Scientist: The target is ketosteroid isomerase from Niastella yeongjuensis.

Target sequence: MLKNQALIKLAYVAFNARNIDAILEVMHPEVKWPMAWGGGYANGHDEVRDYWEKQWKELDPHVTPVGFRERENGTLEVEVAQLVKDLAGNILFDGKVFHVYVINDGLLQRMEIEQ

Starting minibinder: NSVRERRKRRLKRAINRLQDEIFREIRRVLRDDDEDDEDFDEELDKIADQFQEVVNFFKNNDDLDEDEYEEIIKKLEDILDELRVLREKVKAKQ

All structures and binding effects here are computed, not measured.

What does p.Phe23Val/p.Asn56Thr do to the binder?

Colleague: Binder Phe23, on helix 1, lies against target Leu10, Val13, Ala14, Asn19 and Ala22, while binder Asn56, on helix 2, hydrogen-bonds to target His62. The pair is expected to hurt badly. Valine reaches only target Leu10 and Ala22, and threonine loses the bond, though binder Lys59 now meets that histidine. The smaller side chain probably leaves a hydrophobic patch poorly covered.

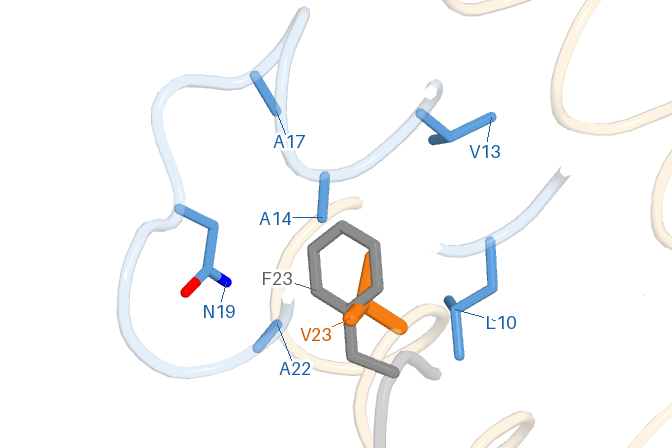
Mutation p.Phe23Val, with the old side chain gray, the new one orange, and target residues including Leu10, Val13 and Ala22 blue. Here and below, any dashes link polar atoms that lie close in one sampled model; the text counts only contacts that most of the models share.

Scientist: What about p.Leu30Gln/p.Val55Lys?

Colleague: Binder Leu30, on helix 1, contacts target Lys3 and Leu7, and binder Val55, on helix 2, touches target Val13 and Ala17. This is predicted to be highly damaging. No reliable binding arrangement emerges, perhaps because polar groups suit these largely nonpolar contacts poorly.

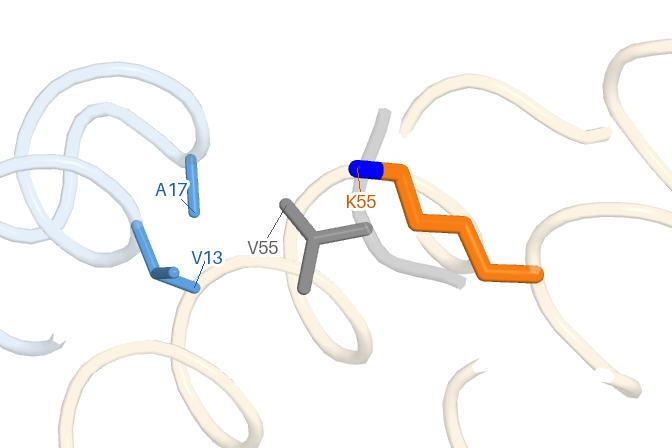
Mutation p.Val55Lys, overlaid on the earlier pose, near target Val13 and Ala17.

Scientist: And p.Asp36Glu/p.Phe51Ser?

Colleague: The binder's loop residue Asp36 has no consistent partner, while its helix 2 residue Phe51 rests on target Val13. The variant is expected to hurt greatly, and its placement becomes uncertain. Losing the aromatic ring is the likelier cause, though it is not isolated.

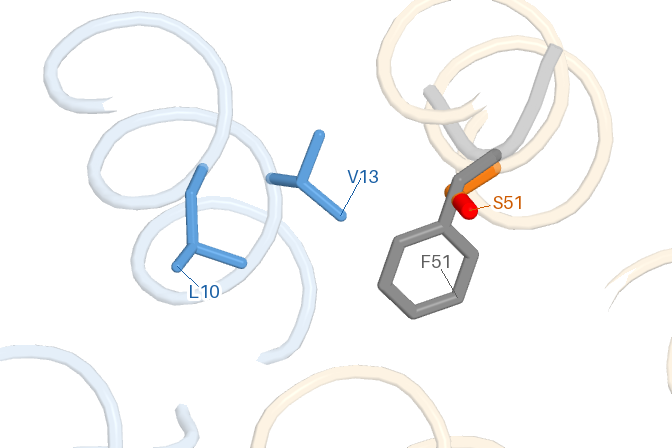
Mutation p.Phe51Ser beside target Leu10 and Val13.

Scientist: How does p.Phe23Val/p.Gln52Glu fare?

Colleague: Binder Phe23 and Gln52 meet target Val13 from different helices. Replacing both is predicted to be severely damaging. The binder cannot be placed reliably. Both variants with valine at binder position 23 fare badly, suggesting it is too small.

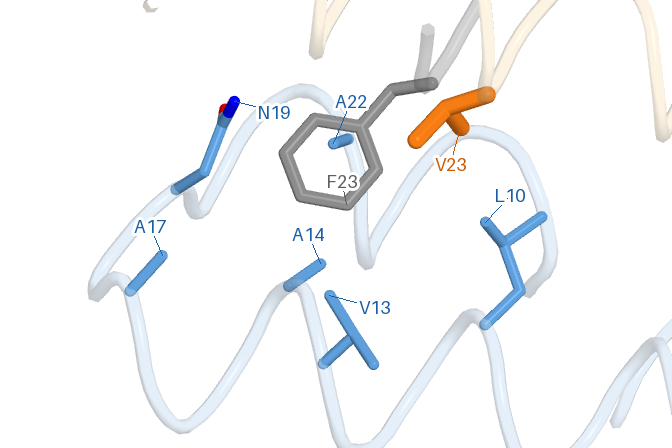
Mutation p.Phe23Val among target Leu10, Val13, Ala14 and Ala22.

Scientist: What happens with p.Phe23Met/p.Ile26Gln?

Colleague: Binder Phe23 and Ile26, a helical turn apart, share target Leu10. These mutations are expected to hurt a great deal, leaving no trustworthy pose. Flexible methionine may be a poor substitute for a flat ring, or glutamine may fit badly against leucine.

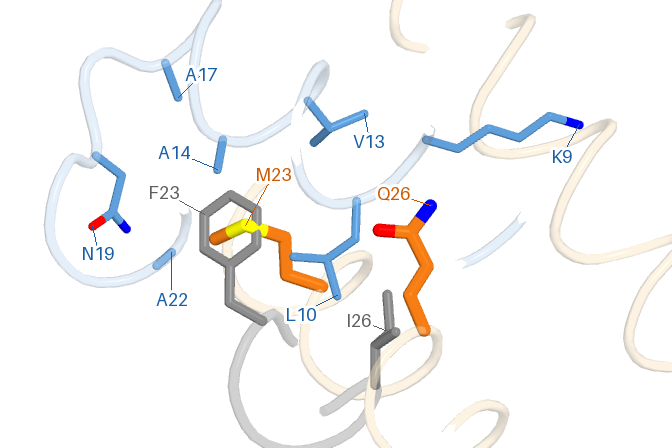
Mutations p.Phe23Met/p.Ile26Gln near target Leu10, Val13 and Ala22.

Scientist: And p.Asp34Gln/p.Phe51Asp?

Colleague: Asp34 in the binder's loop grazes target Lys3, and binder Phe51 covers target Val13. The combination is predicted to be damaging. The new aspartate hardly reaches that valine, and binder Phe23 loses target Asn19. Binder Arg27 gains packing and binder Asp36 a salt bridge, but these apparently cannot offset trading a hydrophobic ring for a charge.

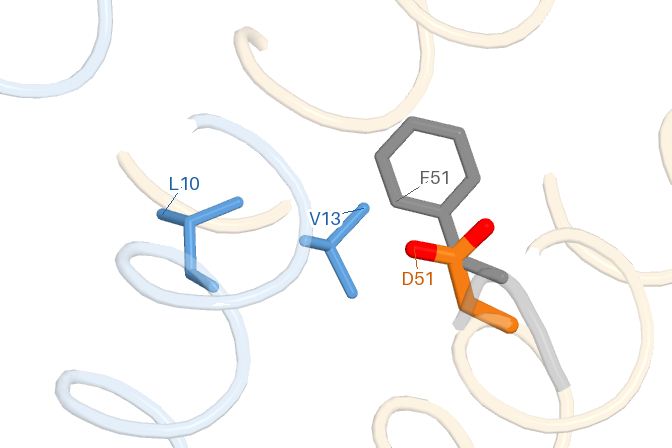
Mutation p.Phe51Asp beside target Leu10 and Val13.

Scientist: What about p.Arg27His/p.Asp45Gln?

Colleague: Binder Arg27, on helix 1, hydrogen-bonds to the backbone of target Glu25, and binder Asp45, on helix 2, forms a salt bridge with target Lys9. The pair is predicted to be tolerated without a gain, so the starting design stays. Histidine bonds to the backbone of target Ala22, and glutamine to target Lys9 and the Leu2 backbone. Losses elsewhere, including binder Asn56's hold on target His62, may balance these additions.

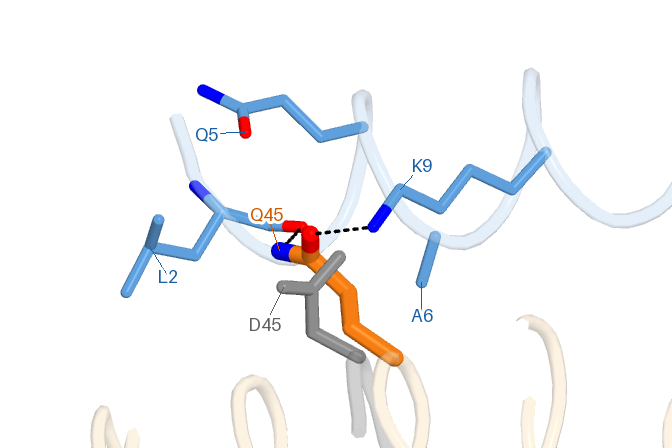
Mutation p.Asp45Gln with target Leu2, Gln5, Ala6 and Lys9.

Scientist: How about p.Leu30Ile/p.Asp41Glu?

Colleague: Binder Leu30 touches target Lys3 and Leu7, its backbone bonding to the lysine. Binder Asp41, on helix 2, meets target Leu2 and Lys3. The changes are expected to hurt. Isoleucine only skims its partners and loses the bond, while glutamate retains just the lysine. Shape seems to matter even when chemistry is conserved.

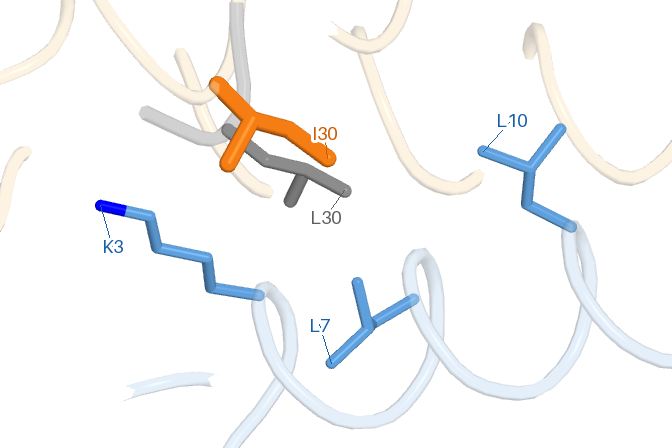
Mutation p.Leu30Ile near target Lys3, Leu7 and Leu10.

Scientist: And p.Phe23His/p.Arg27Lys?

Colleague: Binder Phe23 covers the patch around target Leu10, and binder Arg27 bonds to the backbone of target Glu25. This variant is predicted to be very damaging, with no dependable pose. Histidine may be too small and polar for the patch, although lysine could contribute.

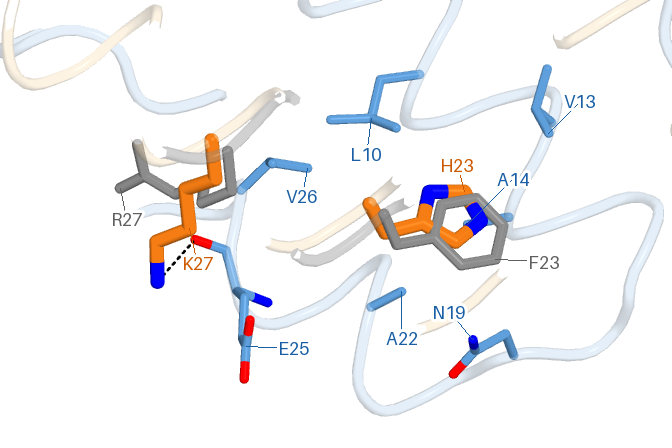
Mutations p.Phe23His/p.Arg27Lys with target Leu10, Ala22 and Glu25.

Scientist: What does p.Glu42Ser/p.Ala48Ile do?

Colleague: On binder helix 2, Glu42 brushes target Leu2, and binder Ala48 sits against target Lys9. Together the mutations are expected to hurt severely. The complex becomes uncertain, possibly because branched isoleucine needs more room than the alanine site offers.

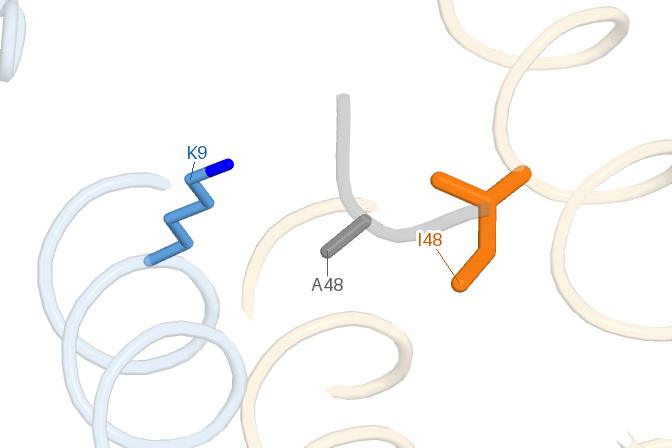
Mutation p.Ala48Ile, overlaid on the earlier pose, beside target Lys9.

Scientist: What about p.Asp34Glu/p.Asn60Met?

Colleague: Binder Asp34 grazes target Lys3, and binder Asn60, on helix 2, scarcely reaches target His62. This is predicted to be advantageous and becomes the best design so far. Glutamate remains peripheral, but methionine lies against the histidine, which binder Asn56 releases. Binder Asp36 gains a salt bridge to target Lys3, and binder Lys59 trades its proximity to positive target Arg18 for contact with target Ala17. Added packing and reduced repulsion may both contribute.

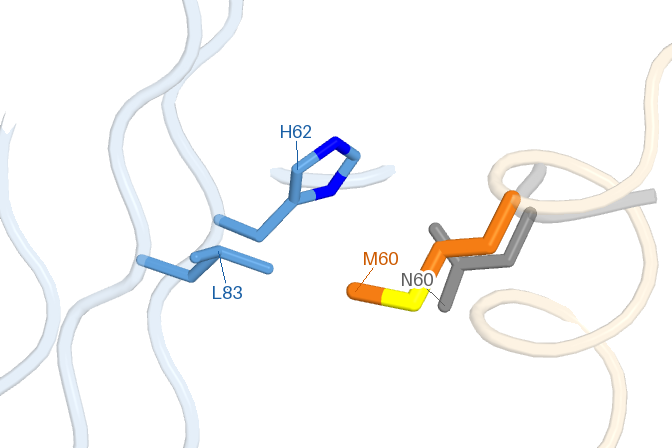
Mutation p.Asn60Met near target His62 and Leu83.

Scientist: On that background, how does p.Asp20Gln/p.Asp41Gln fare?

Colleague: Binder Asp20, on helix 1, hydrogen-bonds to target Asn19, and binder Asp41 touches target Leu2 and Lys3. The pair is expected to hurt. Those contacts survive, and binder Gln41 adds a bond to the lysine's backbone, so the contacts do not explain the result.

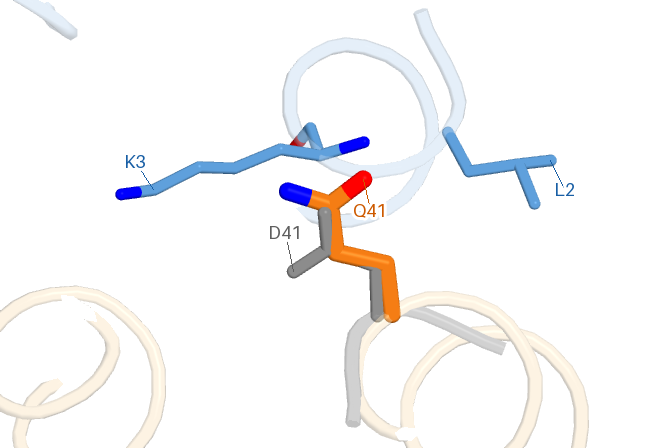
Mutation p.Asp41Gln beside target Leu2 and Lys3.

Scientist: And p.Asp20Asn/p.Asp36Tyr?

Colleague: Binder Asp20 bonds to target Asn19, while binder Asp36 pairs with target Lys3. Changing them is predicted to be damaging. Asparagine keeps the hydrogen bond, but tyrosine finds no stable partner. The lost salt bridge, or the reduced negative charge, may be responsible.

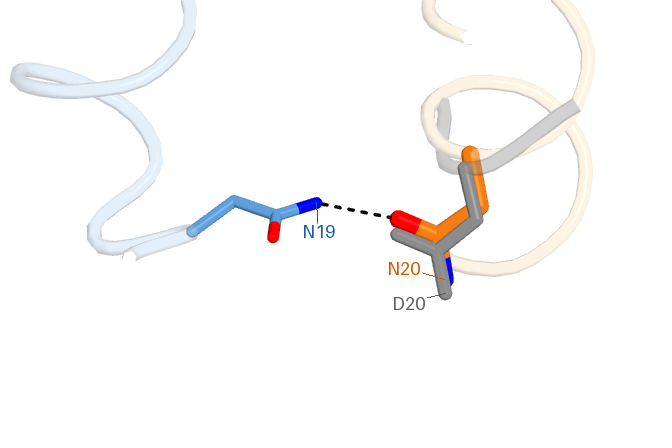
Mutation p.Asp20Asn beside target Asn19.

Scientist: What happens with p.Asp41Gln/p.Gln52Leu?

Colleague: Binder Asp41 contacts target Leu2 and Lys3, and binder Gln52 lies on target Val13 and Pro65. This variant is expected to help, and both mutations join the best design so far. The partners are unchanged, but leucine plausibly suits nonpolar valine and proline better. Since p.Asp41Gln also appears in a losing variant, leucine is the likelier contributor, though neither is tested alone.

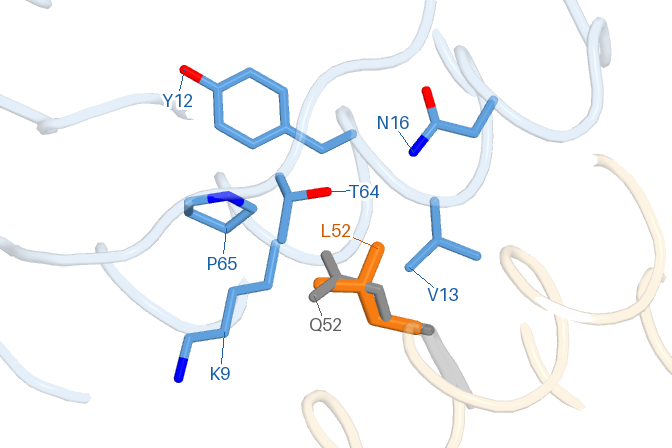
Mutation p.Gln52Leu among target residues including Val13 and Pro65.

Scientist: How about p.Asp36Trp/p.Gln41Asn?

Colleague: Binder Asp36 makes the salt bridge to target Lys3, and binder Gln41 meets target Leu2 and Lys3. The result is predicted to be strongly damaging. Tryptophan settles on target Leu2, asparagine makes only glancing contacts, and the binder shifts. Its Leu44 loses target Ala6, and its Ala48 and Asp49 lose packing against target Lys9. The bulky ring may be displacing helix 2.

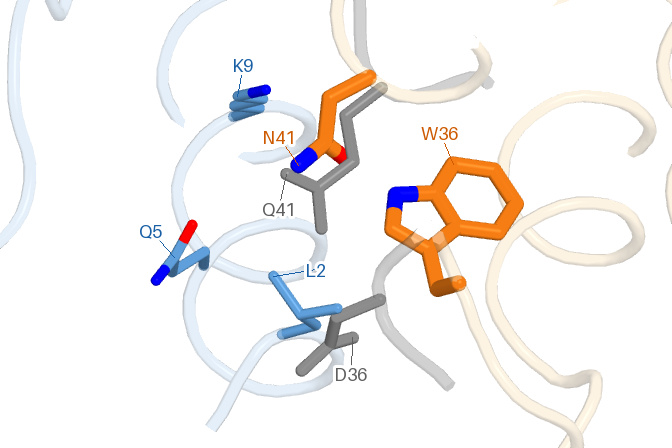
Mutations p.Asp36Trp/p.Gln41Asn near target Leu2, Gln5 and Lys9, with the old binder overlaid on the new pose.

Scientist: And p.Asp49Lys/p.Phe51Tyr?

Colleague: Binder Asp49, on helix 2, forms a salt bridge with target Lys9, and binder Phe51 rests on target Val13. These mutations are expected to hurt greatly. The bridge disappears, and although tyrosine keeps its contact, binder Phe23 loses target Val13 and Ala14. Repulsion between the lysines is a likely cause, but the added hydroxyl may also disturb packing.

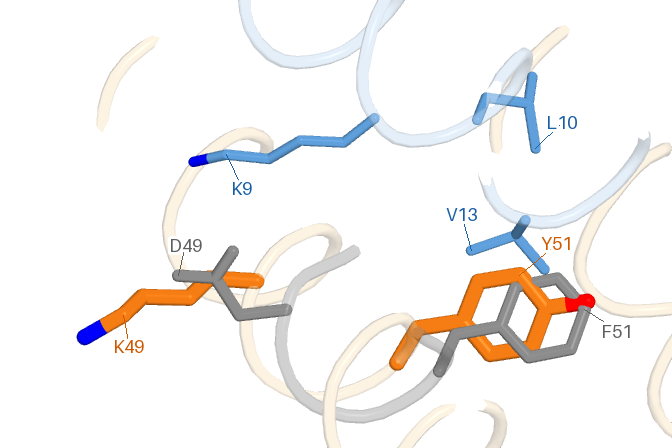
Mutations p.Asp49Lys/p.Phe51Tyr with target Lys9, Leu10 and Val13.

Scientist: What does p.Ile26Thr/p.Lys59Thr do?

Colleague: Binder Ile26 touches target Leu10, and binder Lys59, on helix 2, touches target Ala17. The pair is predicted to be advantageous, giving a new best design so far. Binder Thr26 contacts target Leu7 and Leu10, and binder Thr59 hydrogen-bonds to target His62. Binder Gln19 gains bonds to the target backbone at Leu10 and Ala14, while binder Asp20 releases target Asn19 and binder Phe23 leaves target Val13 and Ala14. The smaller side chains may let the helices settle more favorably.

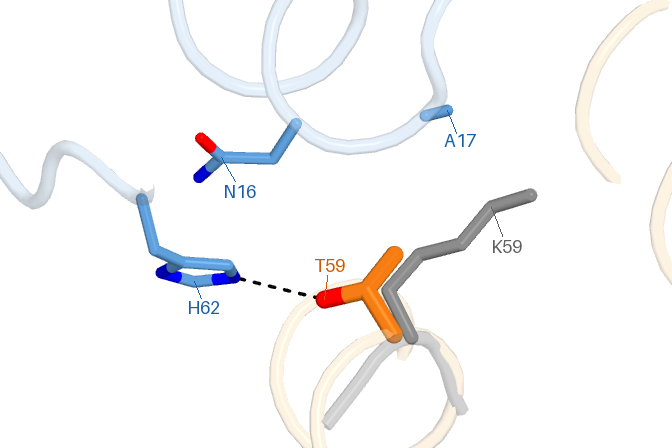
Mutation p.Lys59Thr near target Asn16, Ala17 and His62.

Scientist: What about p.Ile15Met/p.Glu38Phe?

Colleague: Binder Ile15, on helix 1, only brushes target Ala17, as binder Glu38, on helix 2, does target Met1. The variant is predicted to be tolerated, with little change, and is not kept. Methionine has no lasting partner, and phenylalanine meets target Leu2. Polar contacts to target Asn19 and Lys3 return while binder Gln19 loses its bonds, so gains and losses may cancel.

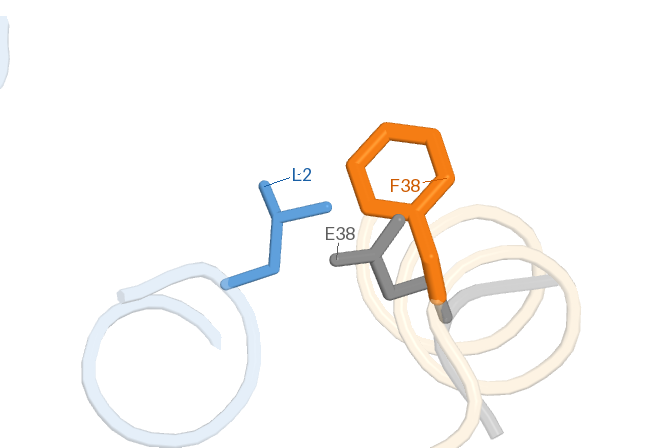
Mutation p.Glu38Phe beside target Leu2.

Scientist: Which design is best overall?

Colleague: The one carrying p.Ile26Thr/p.Asp34Glu/p.Asp41Gln/p.Gln52Leu/p.Lys59Thr/p.Asn60Met. Together these are expected to help greatly relative to the start, and the interface is predicted with confidence.

Its sequence is: NSVRERRKRRLKRAINRLQDEIFRETRRVLRDDEEDDEDFQEELDKIADQFLEVVNFFTMNDDLDEDEYEEIIKKLEDILDELRVLREKVKAKQ

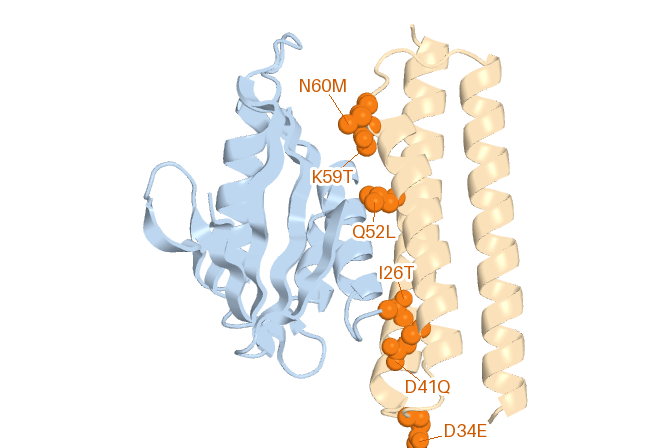
The final complex, with the target pale blue, the binder pale orange, and side chains that differ from the start as orange spheres.

Scientist: So what does this target want from a binder?

Colleague: The predictions favor hydrophobic cover for target Leu7, Leu10, Val13 and Ala22. On the binder, that means phenylalanine at 23 and 51, leucine at 30 and 52, and valine at 55, with compact threonine at 26 and alanine at 48.

Around that core, they favor binder Asp49 facing target Lys9, supported by aspartate or glutamine at binder position 45. Binder Gln19 and Arg27 supply hydrogen bonds to the target backbone, while target His62 takes a hydrogen bond from binder Thr59 and packing from binder Met60.

They disfavor binder variants with smaller or more polar residues at 23 and 51, bulk at 48, lysine at 49 or 55, or aromatic rings at loop position 36. Because the mutations come in pairs, each single-position preference remains an inference.